A binder for this site has to cover oily phenylalanine, methionine and isoleucine side chains, accommodate the acidic groups beside them, and satisfy the backbone hydrogen bonds of an exposed strand. The site belongs to a DUF2187 domain-containing protein from Brevibacillus, and the sequence shown may be just one domain of it.

Target sequence: MKKEIGQKVKVCTDLEFMDQMITSGTVGIIEGTQKGSNGLRDYVKVKVADIQMDIPAEDFENQFSYVTEQKDKNGKG

Starting nanobody (VHH): QLQLVESGGGLVQAGGSMRLSCAASRNIASLKLGWHRQAPGKQRELVAKIDGTRTSYADSVKGRFTISRDNTKNTVYLQMNSLKVEDTAVYYCAAHDPSQKHLYWGQGTQVTVSS

Co-folded model of the target and the binder:
């Protein structure tokens, strides 16, 4: 699935980032991507718990999963 | 906006020492800074952090690792002593700008400790 702005994602496991703790299951929203410069990898911009995070794309794929809200009602529409 | 680039990783013998550097693309004086690591198949864990003059460390590295920073060079360091095979991981520099509620990850540098 492409990383589209507005796509809901979920933290897969508890994420401790210095003095911040984001618990597993916390929902975030993709706000964009950014090309890496000077040989750096691309980044995903995601907002979780009112905090914006710039994460290398490979790390994002390891730490977040896409939220399928099942708006088609578990296959029944 | 803010880019963090780690360097200094590589292969080191158990019991040895290594210093990691993290170059920031802009001034770091107002930032909270830290190092995380992720071993294969494990969750990323906080290793060390520095906020102003205050430092803290994970229990697994306490007494062996030292975080420091040089604001004039926009660089954060992790001095790693008495390295163990268990310290093998990708090490990530991290920054928190509390004024903007913004977190930044570095790209990572591999540290491999051989027995």
């Amino acid at each position: 699935m492409k990383k589209e702005i507005g796509q809901k994602v979920k933290v897969c496991t508890d994420l401790e980032f210095m003095d911040q703790m984001i618990t597993s299951g916390t929902v975030g929203i993709i706000e964009g991507t950014q090309k890496g410069s000077n040989g750096l990898r691309d980044y995903v911009k995601v907002k979780v718990a009112d905090i914006q995070m710039d994460i290398p794309a490979e790390d994002f794929e390891n730490q977040f999963s896409y939220v399928t809200e099942q708006k088609d009602k578990n296959g029944k529409g | 906006q803010l880019q963090l680039v780690e360097s200094g990783g590589g292969l080191v013998q158990a019991g040895g020492s290594m210093r990691l550097s993290c170059a920031a693309s802009r001034n770091i004086a107002s930032l909270k800074l830290g190092w995380h690591r992720q071993a294969p198949g494990k969750q990323r864990e906080l290793v060390a952090k520095i906020d102003g003059t205050r430092t803290s460390y994970a229990d697994s590295v306490k007494g062996r690792f030292t975080i420091s920073r040089d604001n004039t060079k926009n660089t954060v360091y992790l001095q790693m002593n008495s390295l163990k095979v268990e310290d093998t991981a990708v090490y990530y520099c991290a920054a928190h700008d509390p004024s903007q509620k913004h977190l930044y990850w570095g790209q990572g540098t591999q540290v491999t400790v051989s027995s």

All structures and effects on binding described here are computed, and none has been tested by experiment. Residues are numbered sequentially along each chain, without an antibody numbering scheme.

At the start, the binder's CDR3 loop and adjoining framework pair, backbone to backbone, with target Gln52 and Asp54. Several binder side chains gather around target Phe17 and Met18, while binder Lys32, Arg44 and Lys101 form salt bridges with target Asp19, Asp59 and Asp50, respectively. Each mutation is made in the best binder so far, the working design, and judged against it.

Is Gly34→Ile in CDR1 likely to harm binding? No, it is predicted to be neutral. Glycine only grazes target Met18, whereas isoleucine rests against both Phe17 and Met18. However, binder Leu46, Ala94 and Leu103 lose their respective contacts with target Met18, Phe17 and Ile51, so gains and losses may cancel. The working design keeps glycine.

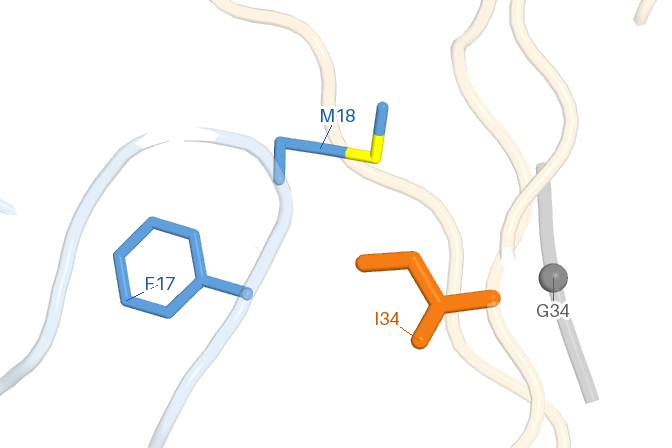
Gly34→Ile beside target Phe17 and Met18, with the old residue gray, the new one orange and target residues blue. Throughout, dashed lines are the polar contacts of just the one model drawn; only those that persist from model to model count as bonds in the text.

Would Leu31→Tyr in CDR1 tighten or loosen the grip on the target? It is predicted to tighten it greatly, and this variant becomes the working design. Neither residue keeps a steady contact with the target. A hydrogen bond appears elsewhere, between binder Gln38 and target Gln63, but the contacts do not readily explain so large a gain. An effect on the loop's shape is one possibility.

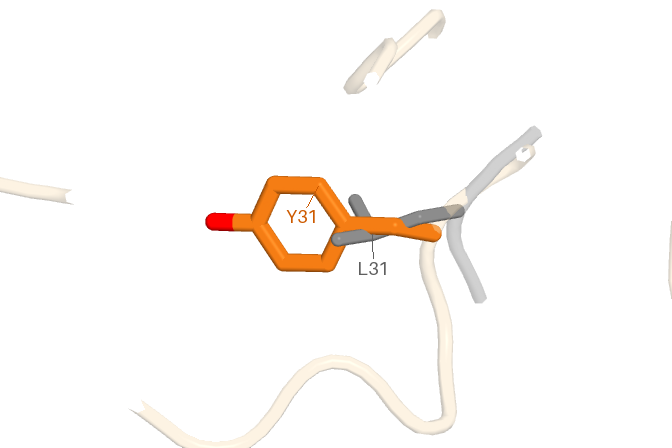
Leu31→Tyr, with no target residue near enough to be drawn.

Is a colleague right to think that the Leu103→Pro variant binds more poorly than the working design? Yes, predicted binding is far weaker, so leucine stays. This CDR3 leucine lies against target Phe17 and Ile51, and its backbone hydrogen-bonds to those of target Gln52 and Asp54. With proline, the model finds no reliable bound arrangement. Proline lacks an amide hydrogen and restricts the backbone, which probably disrupts the strand pairing.

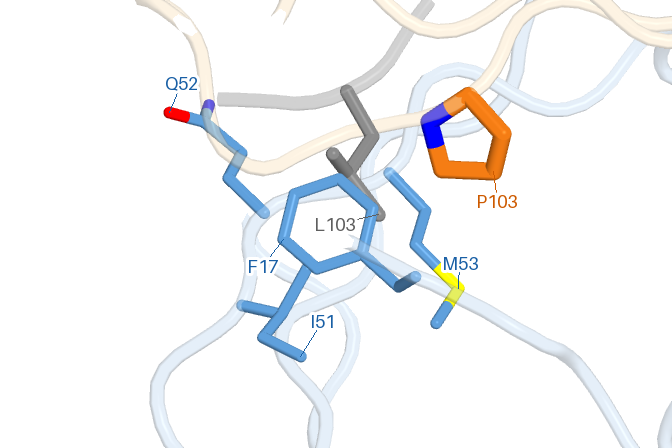
Leu103→Pro with target Phe17, Ile51, Gln52 and Met53.

Should Leu33→Ala in CDR1 be expected to hurt binding? No, the prediction is a benefit, and alanine is carried forward. Both residues merely brush target Met18, and some contacts disappear elsewhere, including a hydrogen bond from binder His36 to the Met18 backbone. The contacts leave the gain unexplained, though a smaller side chain may sit more comfortably within the binder.

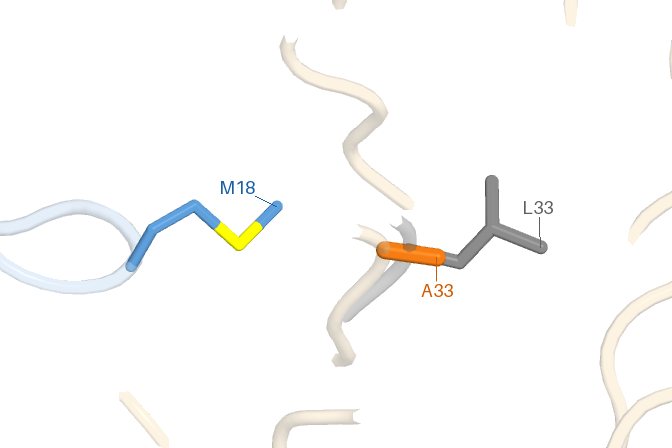
Leu33→Ala near target Met18.

Would His102→Gln in CDR3 strengthen or weaken the binder's hold? It weakens it sharply in the model, and histidine is retained. Histidine lies against target Gln52 and Asp54 and hydrogen-bonds to Asp54. Glutamine keeps that bond and the Gln52 contact, even adding a bond to the Gln52 backbone, but loses the packing against Asp54. The flat ring may provide a fit that hydrogen bonds alone cannot replace.

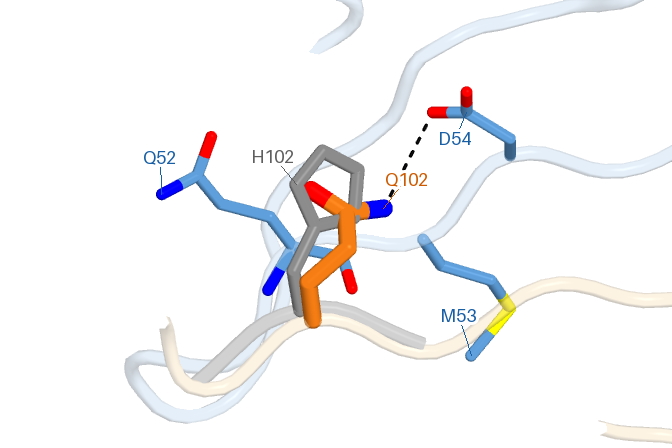
His102→Gln alongside target Gln52, Met53 and Asp54.

Is it true that the Leu103→Tyr variant binds less well than the working design? Yes, it is predicted to, and it is set aside. Leucine at this stage contacts target Phe17 and Met53. Tyrosine preserves the backbone pairing and the Phe17 contact but trades Met53 for Met18 and Ile51. Binder Lys32 and His96 lose their packing against target Met18, and binder His36 against Phe17, suggesting that the larger ring crowds its neighbors.

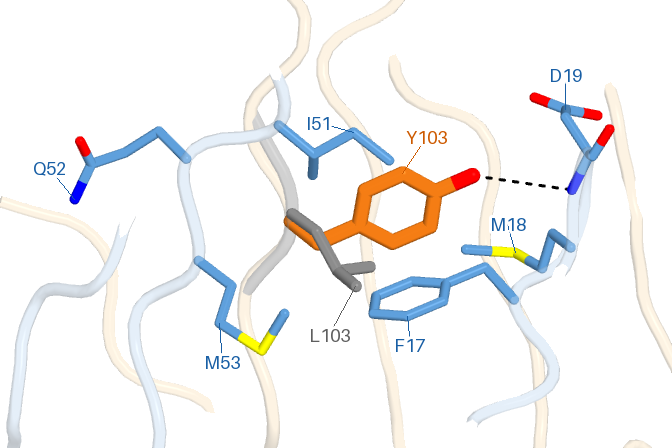
Leu103→Tyr among target Phe17, Met18, Asp19, Ile51, Gln52 and Met53.

Is Ala33→Val likely to be detrimental? No, computed binding is about the same, and alanine remains. Valine skims target Met18 just as alanine does, and no other contacts change. This position seems to have room for a small branched side chain without benefiting from it.

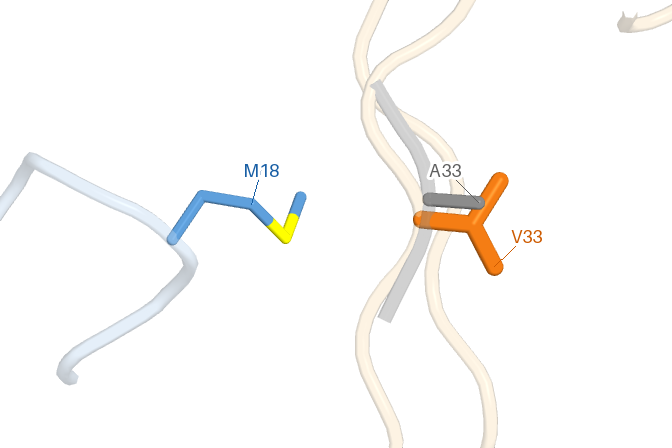
Ala33→Val near target Met18.

Does His102→Asn tighten or loosen the grip? It is predicted to loosen it severely, so the mutation is dropped. Histidine fits against target Gln52 and Asp54, whereas the asparagine variant cannot be placed on the target with confidence. Both amide replacements fare badly, which suggests that polarity is insufficient without the ring's shape.

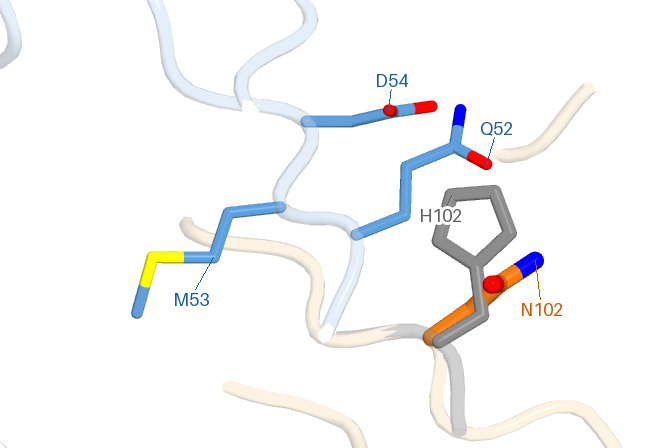
His102→Asn alongside target Gln52, Met53 and Asp54.

A colleague expects His96→Phe in CDR3 to reduce binding; is that so? No, the variant is predicted to bind more strongly and becomes the working design. Histidine by now contacts only target Met18, while phenylalanine reaches Phe17, Met18, Gln20 and Ile51. A nonpolar side chain plausibly suits this largely oily patch better. The gain comes despite the loss of hydrogen bonds from binder Gln38 to target Gln63 and from binder Gln107 to target Arg41.

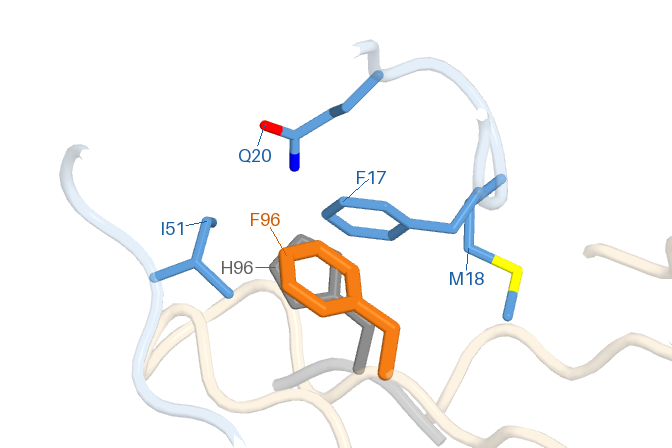
His96→Phe with target Phe17, Met18, Gln20 and Ile51.

Is Asp51→Ser in CDR2 likely to damage binding? No, it appears neutral in the model, and aspartate stays. The binder's aspartate sits near the like charge of target Asp19. Serine removes that pairing but makes no lasting target contact, while binder Gln107 gains one with target Pro56. Any repulsion between the acids is probably mild, perhaps because water screens it.

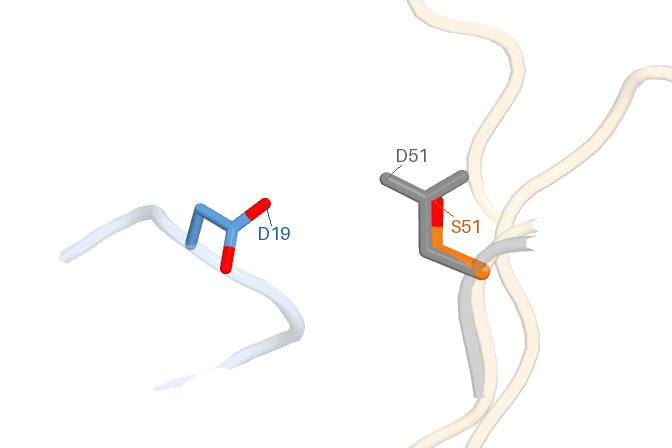
Asp51→Ser near target Asp19.

Would Gly34→Ile firm up or relax the hold of the present working design? It is now predicted to relax it, so glycine is kept. Isoleucine again reaches target Phe17 and Met18, but binder Lys32 and Lys49 lose their salt bridges to target Asp19, and binder His36 leaves Phe17. A previously neutral mutation can thus turn costly, possibly because binder Phe96 now occupies the same patch.

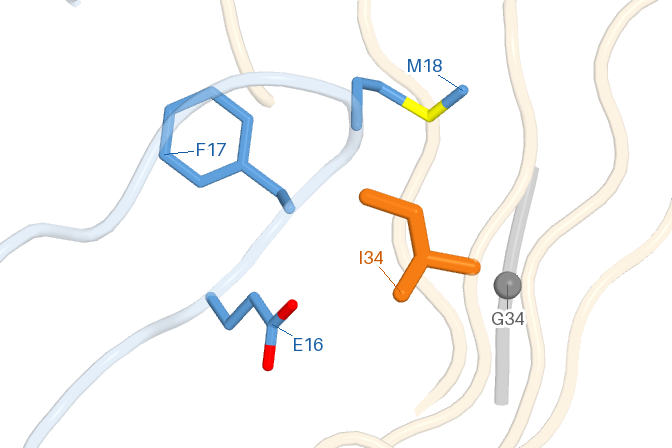
Gly34→Ile beside target Glu16, Phe17 and Met18.

Does the Gly34→Trp variant bind more poorly, as a colleague supposes? Yes, far more poorly by the prediction, and it is discarded. Tryptophan presses against target Phe17 and Met18, where glycine makes hardly any contact. Although some contacts form elsewhere, binder Lys32 loses its salt bridge to target Asp19, and binder His36 and Phe96 lose their packing against Phe17 and Met18, respectively. Bulk here seems to displace useful neighbors.

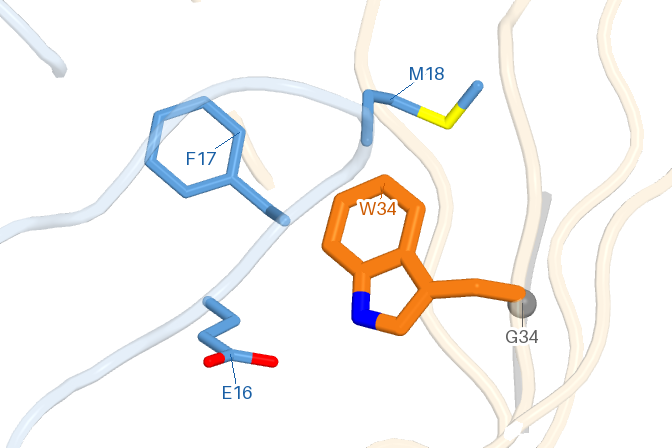
Gly34→Trp beside target Glu16, Phe17 and Met18.

Is Leu103→Phe likely to harm binding? Yes, the predicted harm is large, and leucine remains. Phenylalanine keeps the backbone pairing and the contacts with target Phe17 and Met53, and adds Met18, so the contacts do not account for the loss. Taken with tyrosine, it suggests that an aromatic ring fits this space less well than leucine does.

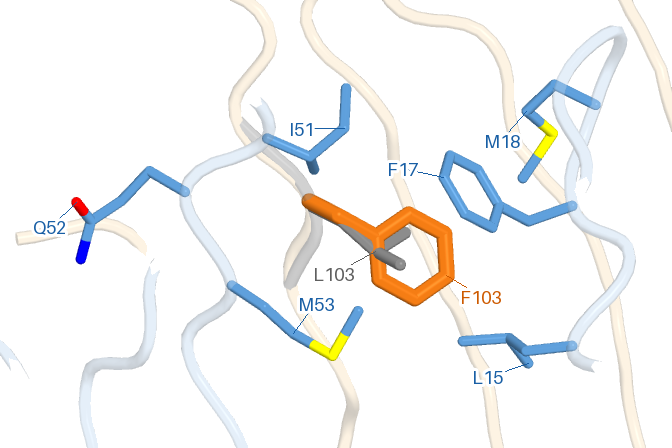
Leu103→Phe among target Leu15, Phe17, Met18, Ile51, Gln52 and Met53.

Would Ala33→Gly tighten or loosen the grip? Neither, according to the model, so alanine stays. Both residues make only glancing contact with target Met18. Since glycine and valine each match alanine, the earlier gain probably comes from removing leucine's bulk.

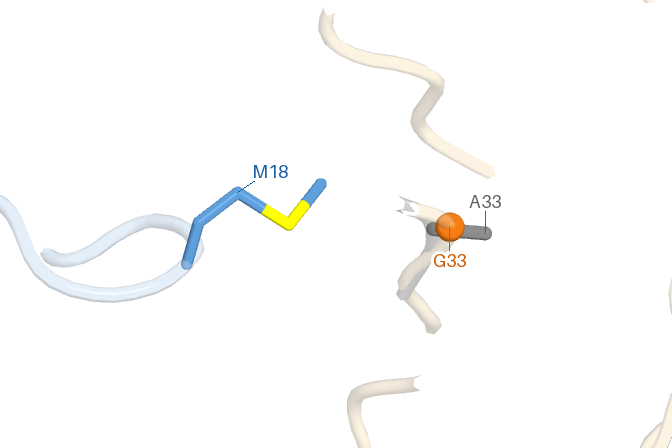
Ala33→Gly near target Met18.

Is a colleague correct that the Asp51→Tyr variant is a weaker binder? No, predicted binding is comparable, and the working design is unchanged. Tyrosine removes the negative charge near target Asp19 without finding a stable partner, while binder Gln38 regains its hydrogen bond to target Gln63. As with serine, losing the charge seems to matter little.

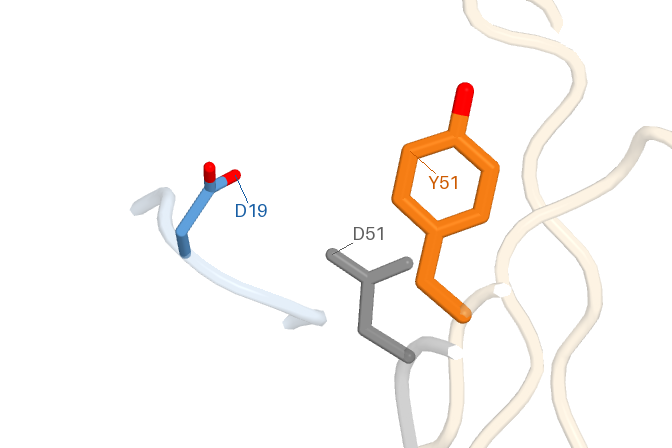
Asp51→Tyr near target Asp19.

Should Phe96→Leu be expected to impair binding? No, the computed effect is neutral, and phenylalanine is retained. Leucine touches only target Met18, giving up Phe17, Gln20 and Ile51, while binder Gln38 and Gln107 recover hydrogen bonds to target Gln63 and Arg41. Histidine has similar contacts yet falls short of phenylalanine, so nonpolar character may matter more here than reach.

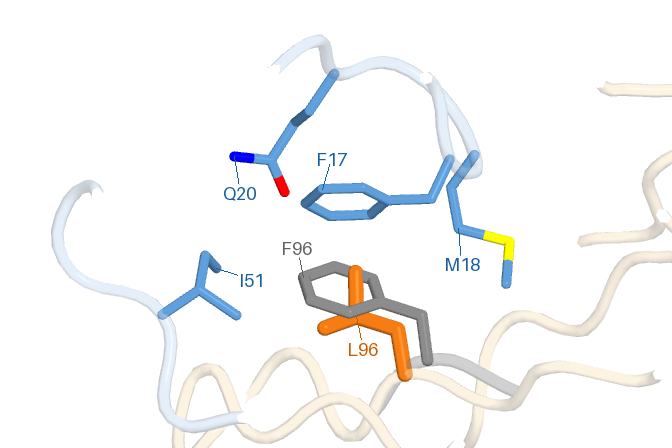
Phe96→Leu with target Phe17, Met18, Gln20 and Ile51.

The best design overall carries Leu31→Tyr/Leu33→Ala/His96→Phe. It is predicted to bind far better than the starting nanobody, and its interface is modeled with confidence.

Final sequence: QLQLVESGGGLVQAGGSMRLSCAASRNIASYKAGWHRQAPGKQRELVAKIDGTRTSYADSVKGRFTISRDNTKNTVYLQMNSLKVEDTAVYYCAAFDPSQKHLYWGQGTQVTVSS

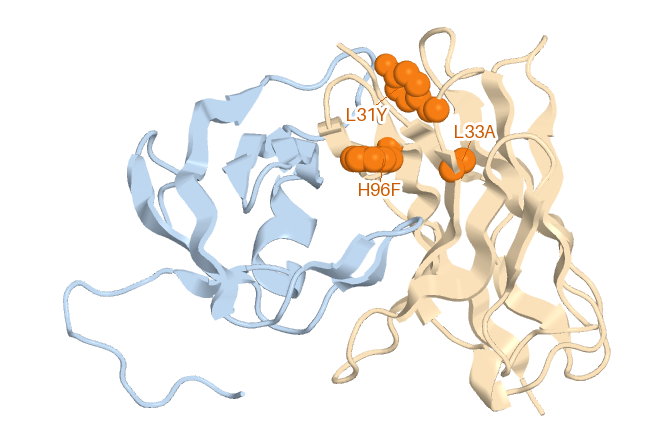
The whole final complex, with the target pale blue, the binder pale orange and side chains that differ from the start as orange spheres.

For this target, the predictions favor a binder whose Lys101, Leu103 and Trp105 pair through their backbones with target Gln52 and Asp54. Along that stretch they prefer histidine's ring at binder position 102 and leucine at 103, against target Phe17 and Met53. They also favor a nonpolar phenylalanine or leucine at binder position 96, beside target Met18. Glycine at binder position 34 appears to leave room for His36 to meet target Phe17, and for Lys32 and Lys49 to form salt bridges with target Asp19.

Among binder positions with little direct contact, the predictions favor tyrosine at 31 and a residue smaller than leucine at 33, while 51 accepts aspartate, serine or tyrosine. They argue against proline or aromatic rings at 103, amide side chains at 102 and bulk at 34, even when the new side chain touches more of the target.